Client: The target is the ribonuclease P protein component from Nitrosomonas: MFFIFRFAEIQSLPKNCRLHKASEFSAIINSKCQISGDLLQIYTKPNGLGYARLGLIVSKKFERHATRRNRIKRILRETFRRKRGRDKIKEMDWLIRLRRPMIKSESKGLVTEMQLIMLELSDVTINN

The starting nanobody, numbered sequentially along its chain, is: QVQLVESGGGLVQAGGSLRLSCAASRSLSSTYTMGWYRQAPGKQRELVADILSERDIYYADSVKGRFTIARDNAKNTAYLQMNSLKPEDTAVYYCNAWDIINDDYDLWGQGTQVTVSS

Co-folded model of the target and the binder:
């Protein structure tokens, strides 16, 4: 029972917690709250919804193989979901974009980079 | 239907500077990145720099601190200022523009030769 509850929390991000519309992406790309990492550009913007939403951009330009793009997206979604359960990332839309070509050995750095950048952006947002 | 027109290449001695320009024939939406790739003989094409906005600029490690990319949206033009040029920078430089949301719209310029002599 408790295992099933935790399992449901970490397996997928609910549909309403995802960004889909081009207008939503366009609005957040111009946010002042964004940080460039080595692999990722991460943007955040208040949404007024009472819960966090996530958008992901992994372009064919930087990874041609759909299987590999889906694996990258899965890593980022799972990292986001785990943060929702442990840390406060409330009331913000988040966009995460792969900003350069990536080789397979660099996949381990995605989680660490994402976590560090999101923490930094959360600090700035909270202190304002 | 959108065309990218490149200019600004040439021959320069090591330590010199060049400025590349890339003009789009029509206005591009704010979701388009503009930038340059380069290809040296016998090597694969590599990303040099691109710009989505003033807060969203990428440089390859090999050019950080020497190259500066800028974008004038009113003129639909991107610029790559290349300072402290090295013989290793010798390549054909290709302007590229693409929509980060719908990446089926990948635009390429004709290529501009940059040659850095020692």
């Amino acid at each position: 029972m408790f295992f099933i509850f935790r399992f449901a929390e970490i397996q997928s991000l609910p549909k309403n917690c995802r960004l889909h519309k081009a207008s939503e992406f366009s609005a957040i790309i111009n946010s002042k709250c964004q940080i460039s990492g080595d692999l990722l550009q991460i943007y955040t913007k208040p949404n007024g919804l009472g819960y966090a939403r996530l958008g992901l951009i992994v372009s064919k330009k930087f990874e041609r193989h759909a299987t590999r793009r889906n694996r990258i997206k899965r890593i980022l979604r799972e990292t986001f979901r785990r943060k929702r359960g442990r840390d406060k990332i409330k009331e913000m839309d988040w966009l995460i974009r792969l900003r350069r070509p990536m080789i397979k050995s660099e996949s381990k750095g995605l989680v660490t980079e994402m976590q560090l950048i999101m923490l930094e952006l959360s600090d700035v947002t909270i202190n304002n | 239907q959108v065309q990218l027109v490149e200019s600004g290449g040439g021959l320069v001695q090591a330590g010199g500077s060049l400025r590349l320009s890339c003009a789009a024939s029509r206005s591009l939406s704010s979701t388009y990145t503009m930038g340059w790739y380069r290809q040296a003989p016998g090597k694969q094409r590599e990303l040099v720099a691109d710009i989505l906005s003033e807060r969203d600029i990428y440089y390859a490690d090999s050019v950080k601190g020497r190259f500066t990319i800028a974008r004038d949206n009113a003129k639909n033009t991107a610029y790559l200022q290349m300072n402290s040029l090295k013989p290793e920078d010798t390549a054909v430089y290709y302007c590229n523009a693409w929509d980060i949301i719908n990446d089926d719209y990948d635009l390429w310029g004709q290529g501009t030769q940059v040659t850095v002599s020692s």

Consultant: All the structures here, and all judgments of whether binding rises, falls or holds, are computed rather than measured.

Client: If Tyr58Val were the only difference from the starting nanobody, would binding remain the same?

Consultant: No, it is predicted to decrease. Tyr58, in the binder's CDR2, lies against target Arg99 and Arg100, whereas valine only grazes Arg99. A few contacts appear elsewhere, but they apparently cannot replace a flat ring resting on long arginine side chains. Tyrosine stays.

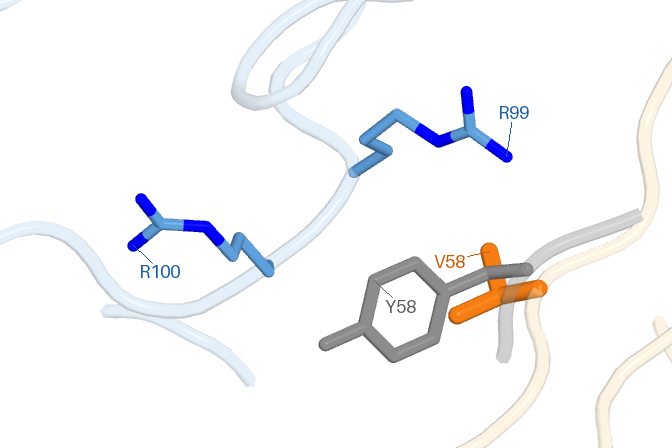
Tyr58Val beside target Arg99 and Arg100, with the old side chain gray, the new one orange and target residues blue. Each close-up shows one of several predicted models, with close polar atoms joined by dashes; some don't hold up in repeat predictions, and the text doesn't count them.

Client: With the Thr31Ile variant, does the binder become less sticky toward the target?

Consultant: Yes, much less sticky, by prediction. Thr31 in CDR1 rests against Ser26 on a target helix. With isoleucine, no reliable bound arrangement emerges, so there are no new contacts to interpret. The site may need a small or polar side chain.

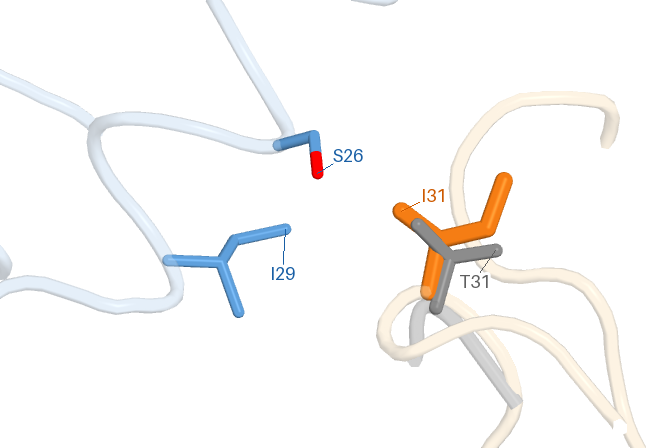
Thr31Ile with target Ser26 and Ile29.

Client: What's the likely effect of Asn96Ile?

Consultant: A predicted loss in binding. Asn96 in CDR3 hydrogen-bonds to target Lys61. Isoleucine has no side-chain oxygen to accept that bond and hardly reaches the lysine. Binder Trp98 also loses its packing against target Ser59 and Phe62, so the cost may extend to neighbouring positions.

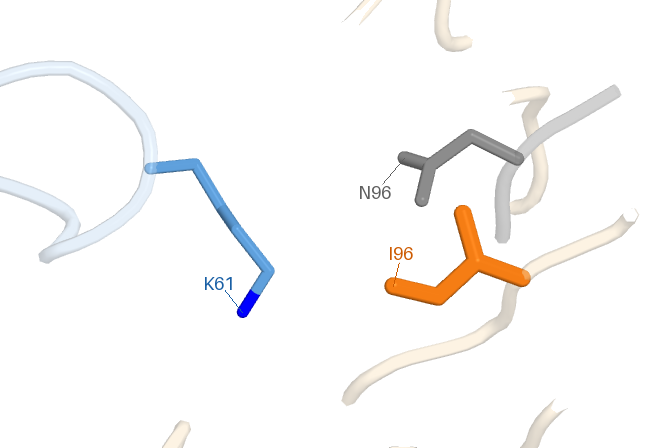
Asn96Ile next to target Lys61.

Client: Would you keep the Thr31Leu variant or drop it?

Consultant: Drop it; predicted binding suffers badly. Leucine settles against target Ala22 and Phe25 instead of Ser26. Contacts shift elsewhere too, with binder Tyr37, Arg55 and Tyr58 each losing some packing. I infer that a larger, greasier residue here disturbs how the nanobody sits.

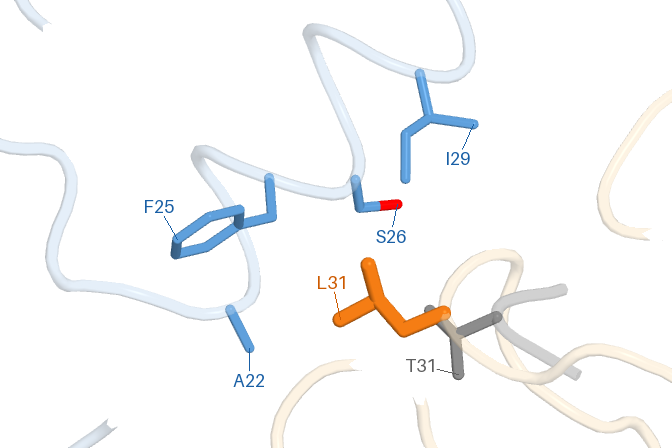
Thr31Leu among target Ala22, Phe25, Ser26 and Ile29.

Client: If Ile101Leu were the only mutation, would binding remain the same?

Consultant: No, it is expected to increase. Ile101 in CDR3 contacts target Phe25, and leucine keeps that contact while adding Ala22. The two side chains are the same size, but leucine branches farther from the backbone, which probably suits this hydrophobic face of the helix. This becomes the best design so far.

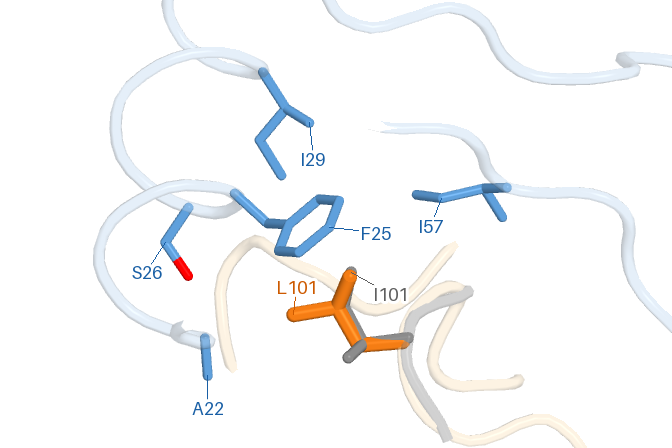
Ile101Leu with nearby target residues, including Ala22 and Phe25.

Client: With Leu52Trp added to that design, does the binder become less sticky?

Consultant: Yes, the prediction is far weaker binding. Leu52 in CDR2 makes a hydrophobic contact with target Ile29, and the tryptophan variant cannot be placed on the target with confidence. Its double ring may be too bulky, though no dependable structure confirms that.

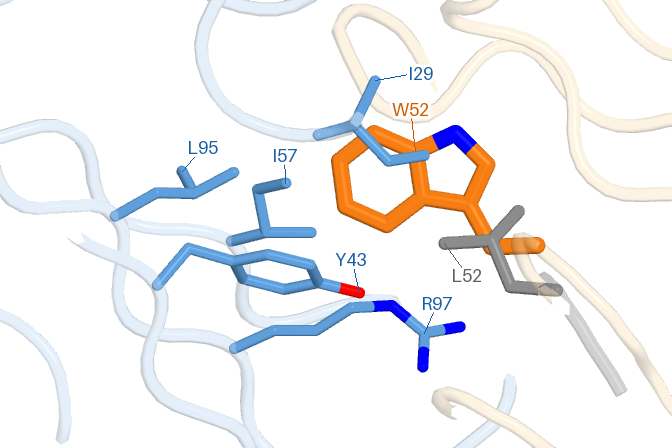
Leu52Trp with target Ile29, Tyr43, Ile57, Leu95 and Arg97.

Client: What's the likely effect of Ile57Glu in the binder?

Consultant: Likely a loss in modelled binding. This CDR2 residue hydrogen-bonds through its backbone to target Arg99, and glutamate preserves the bond, so the contacts don't explain the result. Placing an acid near an arginine does not guarantee a salt bridge, and none appears here.

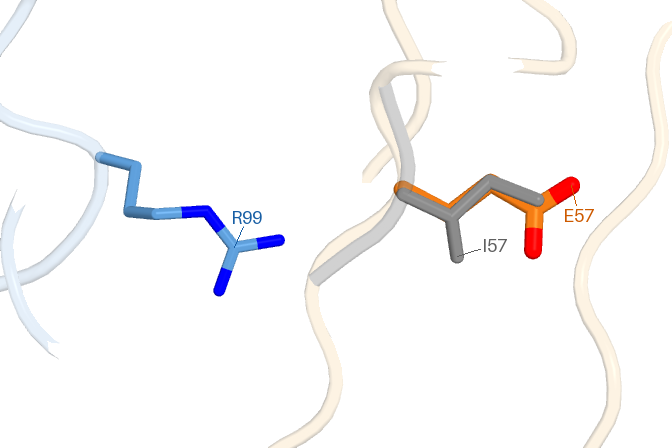
Binder Ile57Glu beside target Arg99.

Client: Would you keep Asp56Glu or drop it?

Consultant: Drop it; computed binding falls sharply. Asp56 in CDR2 touches target Gln41, hydrogen-bonds to Tyr43 and forms a salt bridge with Arg97. Glutamate does all of that too. However, binder Arg55 loses its backbone bond to target Gln41, binder Ile100 leaves target Ile57, and binder Leu101 leaves target Ala22. Accommodating the extra methylene may push the surrounding interface out of register.

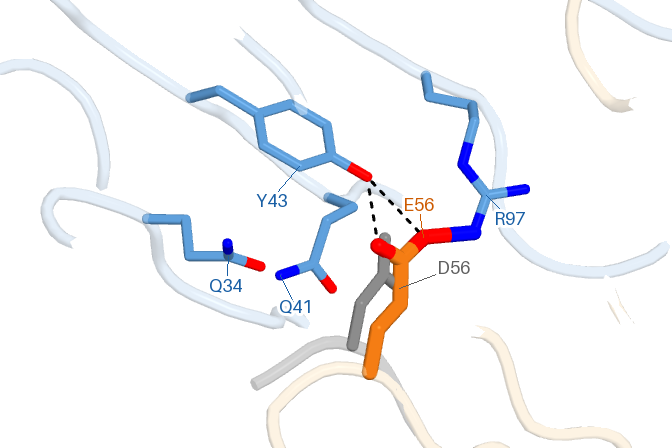
Asp56Glu among target Gln34, Gln41, Tyr43 and Arg97.

Client: If Asn96Arg were the only difference from the best design so far, would binding remain the same?

Consultant: No, a large decrease is predicted. Asparagine's hydrogen bond to target Lys61 is given up, and no trustworthy complex emerges. A long, positive side chain beside a lysine could cause both crowding and repulsion, but that is only an inference from chemistry.

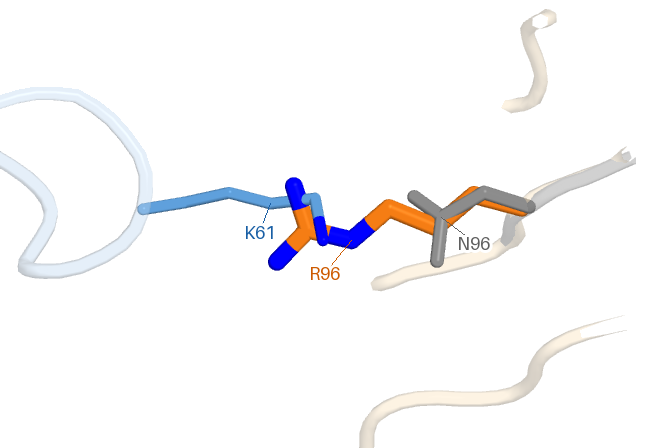
Asn96Arg laid onto the earlier design's pose, near target Lys61.

Client: Does Tyr58Trp make the binder less sticky?

Consultant: Yes, it is modelled as much less sticky. Tryptophan lies against target Arg99 and Arg100 just as tyrosine does. In the binder's framework, Leu47 loses target Phe62, while Tyr37 gains a hydrogen bond to target Lys61. The larger ring may shift the fit, but these contacts hardly account for so large a drop.

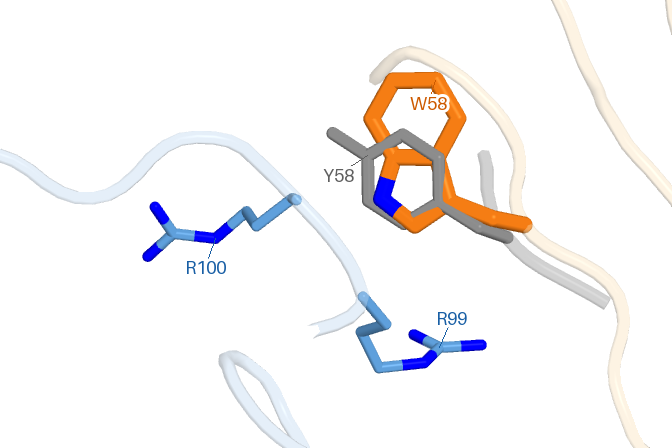
Tyr58Trp with target Arg99 and Arg100.

Client: What's the likely effect of Leu101Tyr?

Consultant: A loss in binding is expected. Tyrosine retains target Ala22 and Phe25, adds Lys21 and hydrogen-bonds to the backbone of His20. Meanwhile, binder Ile100 loses target Ile29, and binder Trp98 loses target Phe62. The longer side chain seems to gain its contacts at the expense of the rest of CDR3, so leucine stays.

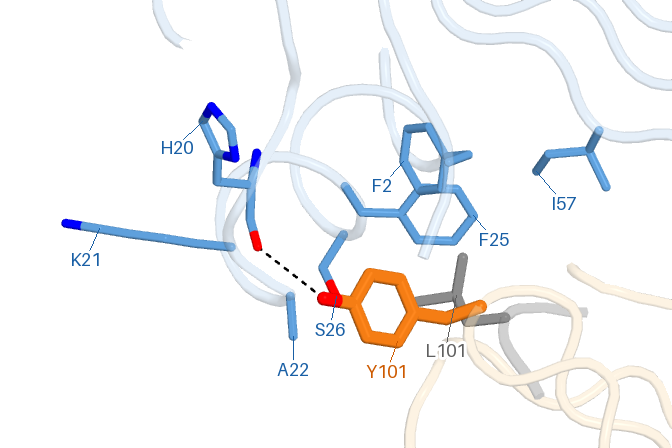
Leu101Tyr with target residues including His20, Lys21, Ala22 and Phe25.

Client: Would you keep the Asp106Asn variant or drop it?

Consultant: Drop it; predicted binding suffers. Asp106 in CDR3 forms a salt bridge with target Lys61, while asparagine, similar in shape but neutral, holds no lasting contact. Binder Asn96 loses its bond to that lysine as well. Binder Thr33 and Asp50 engage the lysine instead, apparently without making up the difference.

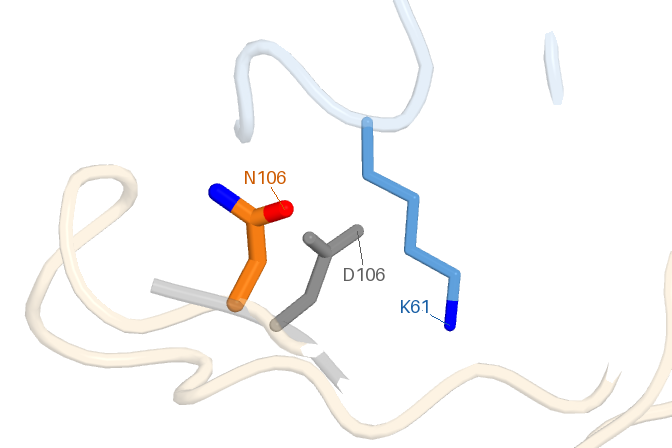
Asp106Asn beside target Lys61.

Client: If Asp106Thr were the only difference, would binding remain the same?

Consultant: No, it is computed to decrease. Threonine merely brushes target Lys61, and the hydrogen bond from binder Asn96 disappears again. Both neutral replacements suggest that the negative charge attracts the lysine and helps position it for Asn96.

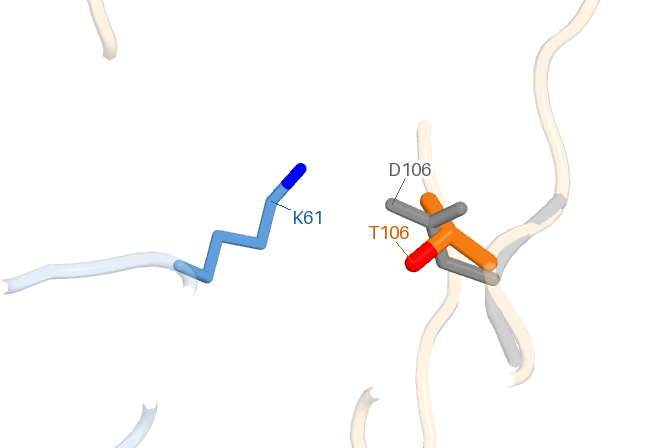
Asp106Thr beside target Lys61.

Client: With the Trp98His variant, does the binder become less sticky?

Consultant: No, it is predicted to become stickier. Trp98 in CDR3 presses against target Ser59, Lys61 and Phe62, whereas histidine only skims Ser59 and Lys61. Some packing is lost elsewhere too, but CDR1 engages more: binder Ser29 and Ser30 hydrogen-bond to target Ser26, and binder Thr31 meets target Phe25. A smaller, more polar ring may let the nanobody settle better beside the lysine. Trp98His joins Ile101Leu in the best design so far.

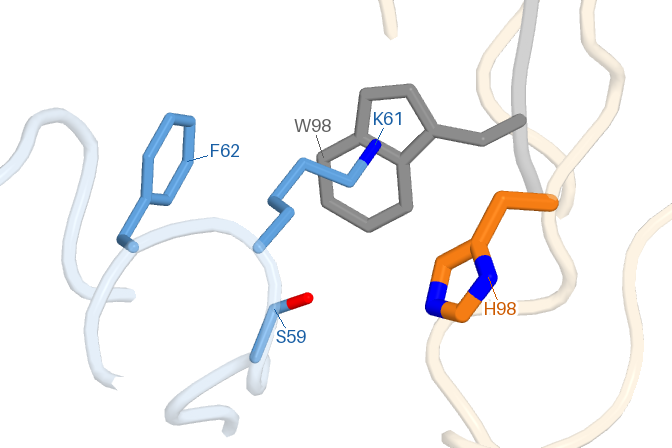
Trp98His with target Ser59, Lys61 and Phe62.

Client: What's the likely effect of Asp50Tyr?

Consultant: Likely a gain in modelled binding. In the best design so far, Asp50 in CDR2 forms a salt bridge with target Lys61. Tyrosine trades that for hydrogen bonds to target Arg97 and the backbone of Arg99. Binder Tyr37 now engages the lysine, and binder Thr31 moves from target Phe25 to Ile29, although the CDR1 serines lose their new bonds. Tyrosine's reach probably adds an anchor while the lysine remains well attended. This mutation is carried forward too.

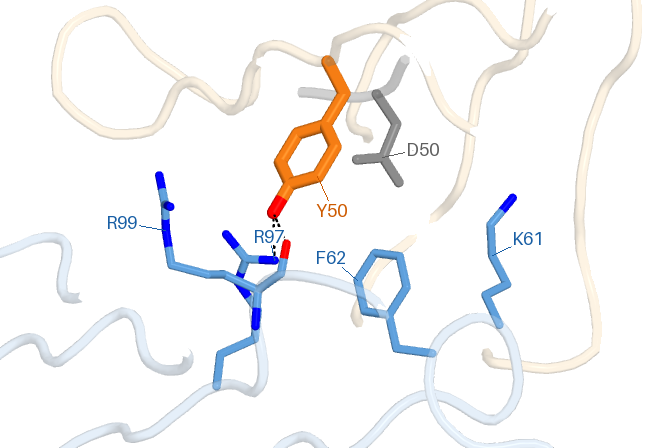
Asp50Tyr among target Lys61, Phe62, Arg97 and Arg99.

Client: Would you keep Asp56Leu or drop it?

Consultant: Drop it; binding is expected to suffer greatly. Leucine still touches target Gln41 but can form neither the hydrogen bond to Tyr43 nor the salt bridge with Arg97. Framework packing against target Lys61 and Phe62 also goes. Together with the glutamate variant, this suggests the site needs both aspartate's charge and its short length.

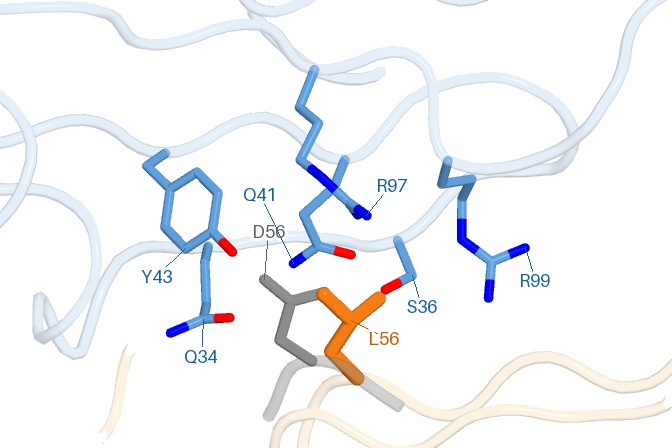
Asp56Leu with target residues including Gln41, Tyr43 and Arg97.

Client: If Ser53Thr were the only difference from the best design so far, would binding remain the same?

Consultant: Yes, it is predicted to stay about the same. Ser53 in CDR2 makes only glancing contact with target Ile29 and Gln34. Threonine does likewise and also brushes target Asn30, while binder Thr31 loses target Ile29. The extra methyl seems tolerated without offering a benefit, so serine stays.

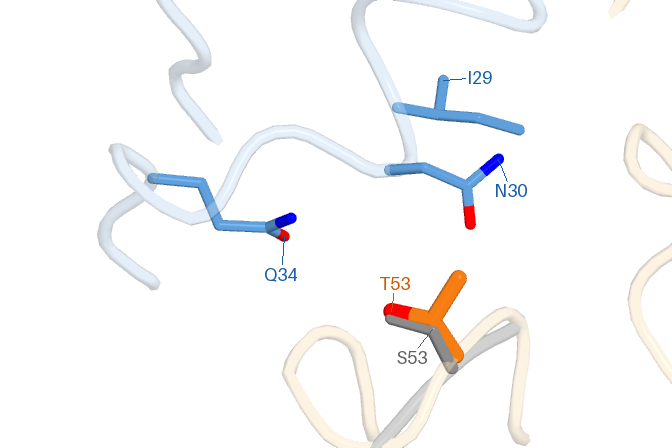
Ser53Thr near target Ile29, Asn30 and Gln34.

Client: With Tyr50Phe, does the binder become less sticky?

Consultant: Yes, less sticky, according to the prediction. Phenylalanine rests against target Arg99 but lacks the hydroxyl that bonds to Arg97 and the Arg99 backbone. Since that group is the only chemical difference, its hydrogen bonds probably contribute to tyrosine's advantage.

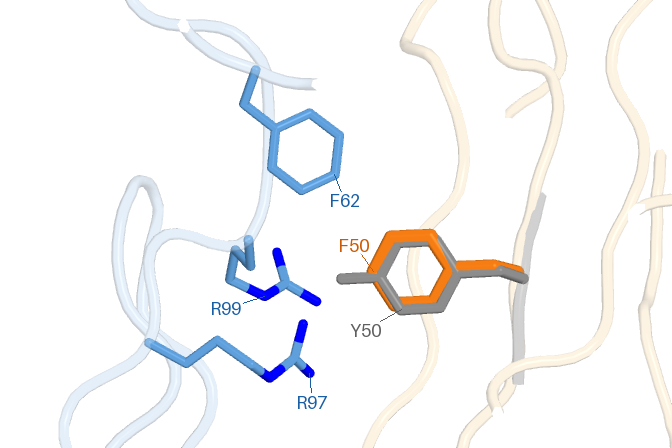
Tyr50Phe with target Phe62, Arg97 and Arg99.

Client: Which design is best overall?

Consultant: The one carrying Asp50Tyr/Trp98His/Ile101Leu. It is predicted to bind far better than the starting nanobody, and its interface is modelled with confidence. Its sequence is: QVQLVESGGGLVQAGGSLRLSCAASRSLSSTYTMGWYRQAPGKQRELVAYILSERDIYYADSVKGRFTIARDNAKNTAYLQMNSLKPEDTAVYYCNAHDILNDDYDLWGQGTQVTVSS

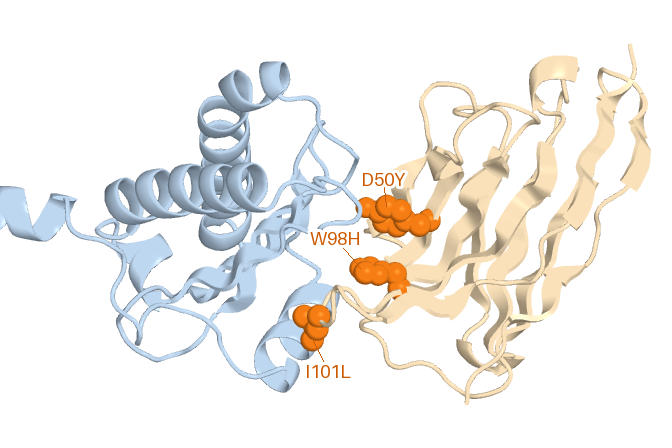
The whole final complex, with the target pale blue, the binder pale orange and the side chains that differ from the start as orange spheres.

Client: So what does this target want from a binder?

Consultant: The predictions favor precisely placed acids and hydrogen-bonding groups against its basic residues. Around target Arg97, that means a short acid at binder position 56, which also bonds to target Tyr43, and a tyrosine with its hydroxyl at 50. Binder Tyr58 covers target Arg100, while the backbone of binder Ile57 holds target Arg99.

At the target loop from Ser59 to Phe62, they favor a mostly polar surround. Binder Asp106, Asn96, Tyr37 and His98 gather around target Lys61, with histidine preferred to tryptophan. Binder Asp103 and Asp104 engage target Lys60, and binder Leu47 meets target Phe62, though no variant tests those positions.

Along the target helix, they favor moderately sized side chains: binder Leu101 against Ala22 and Phe25, binder Leu52 and Ile100 against Ile29, and the small binder Thr31 beside Ser26.

They disfavor larger hydrophobic residues at binder position 31, tryptophan at 52, valine or tryptophan at 58, glutamate at 57 and tyrosine at 101. They also argue against lengthening Asp56, removing the charge at 56 or 106, or making 96 hydrophobic or positive. Extra contacts at one position are a poor guide by themselves, so judge each side chain by how the whole interface fits around it.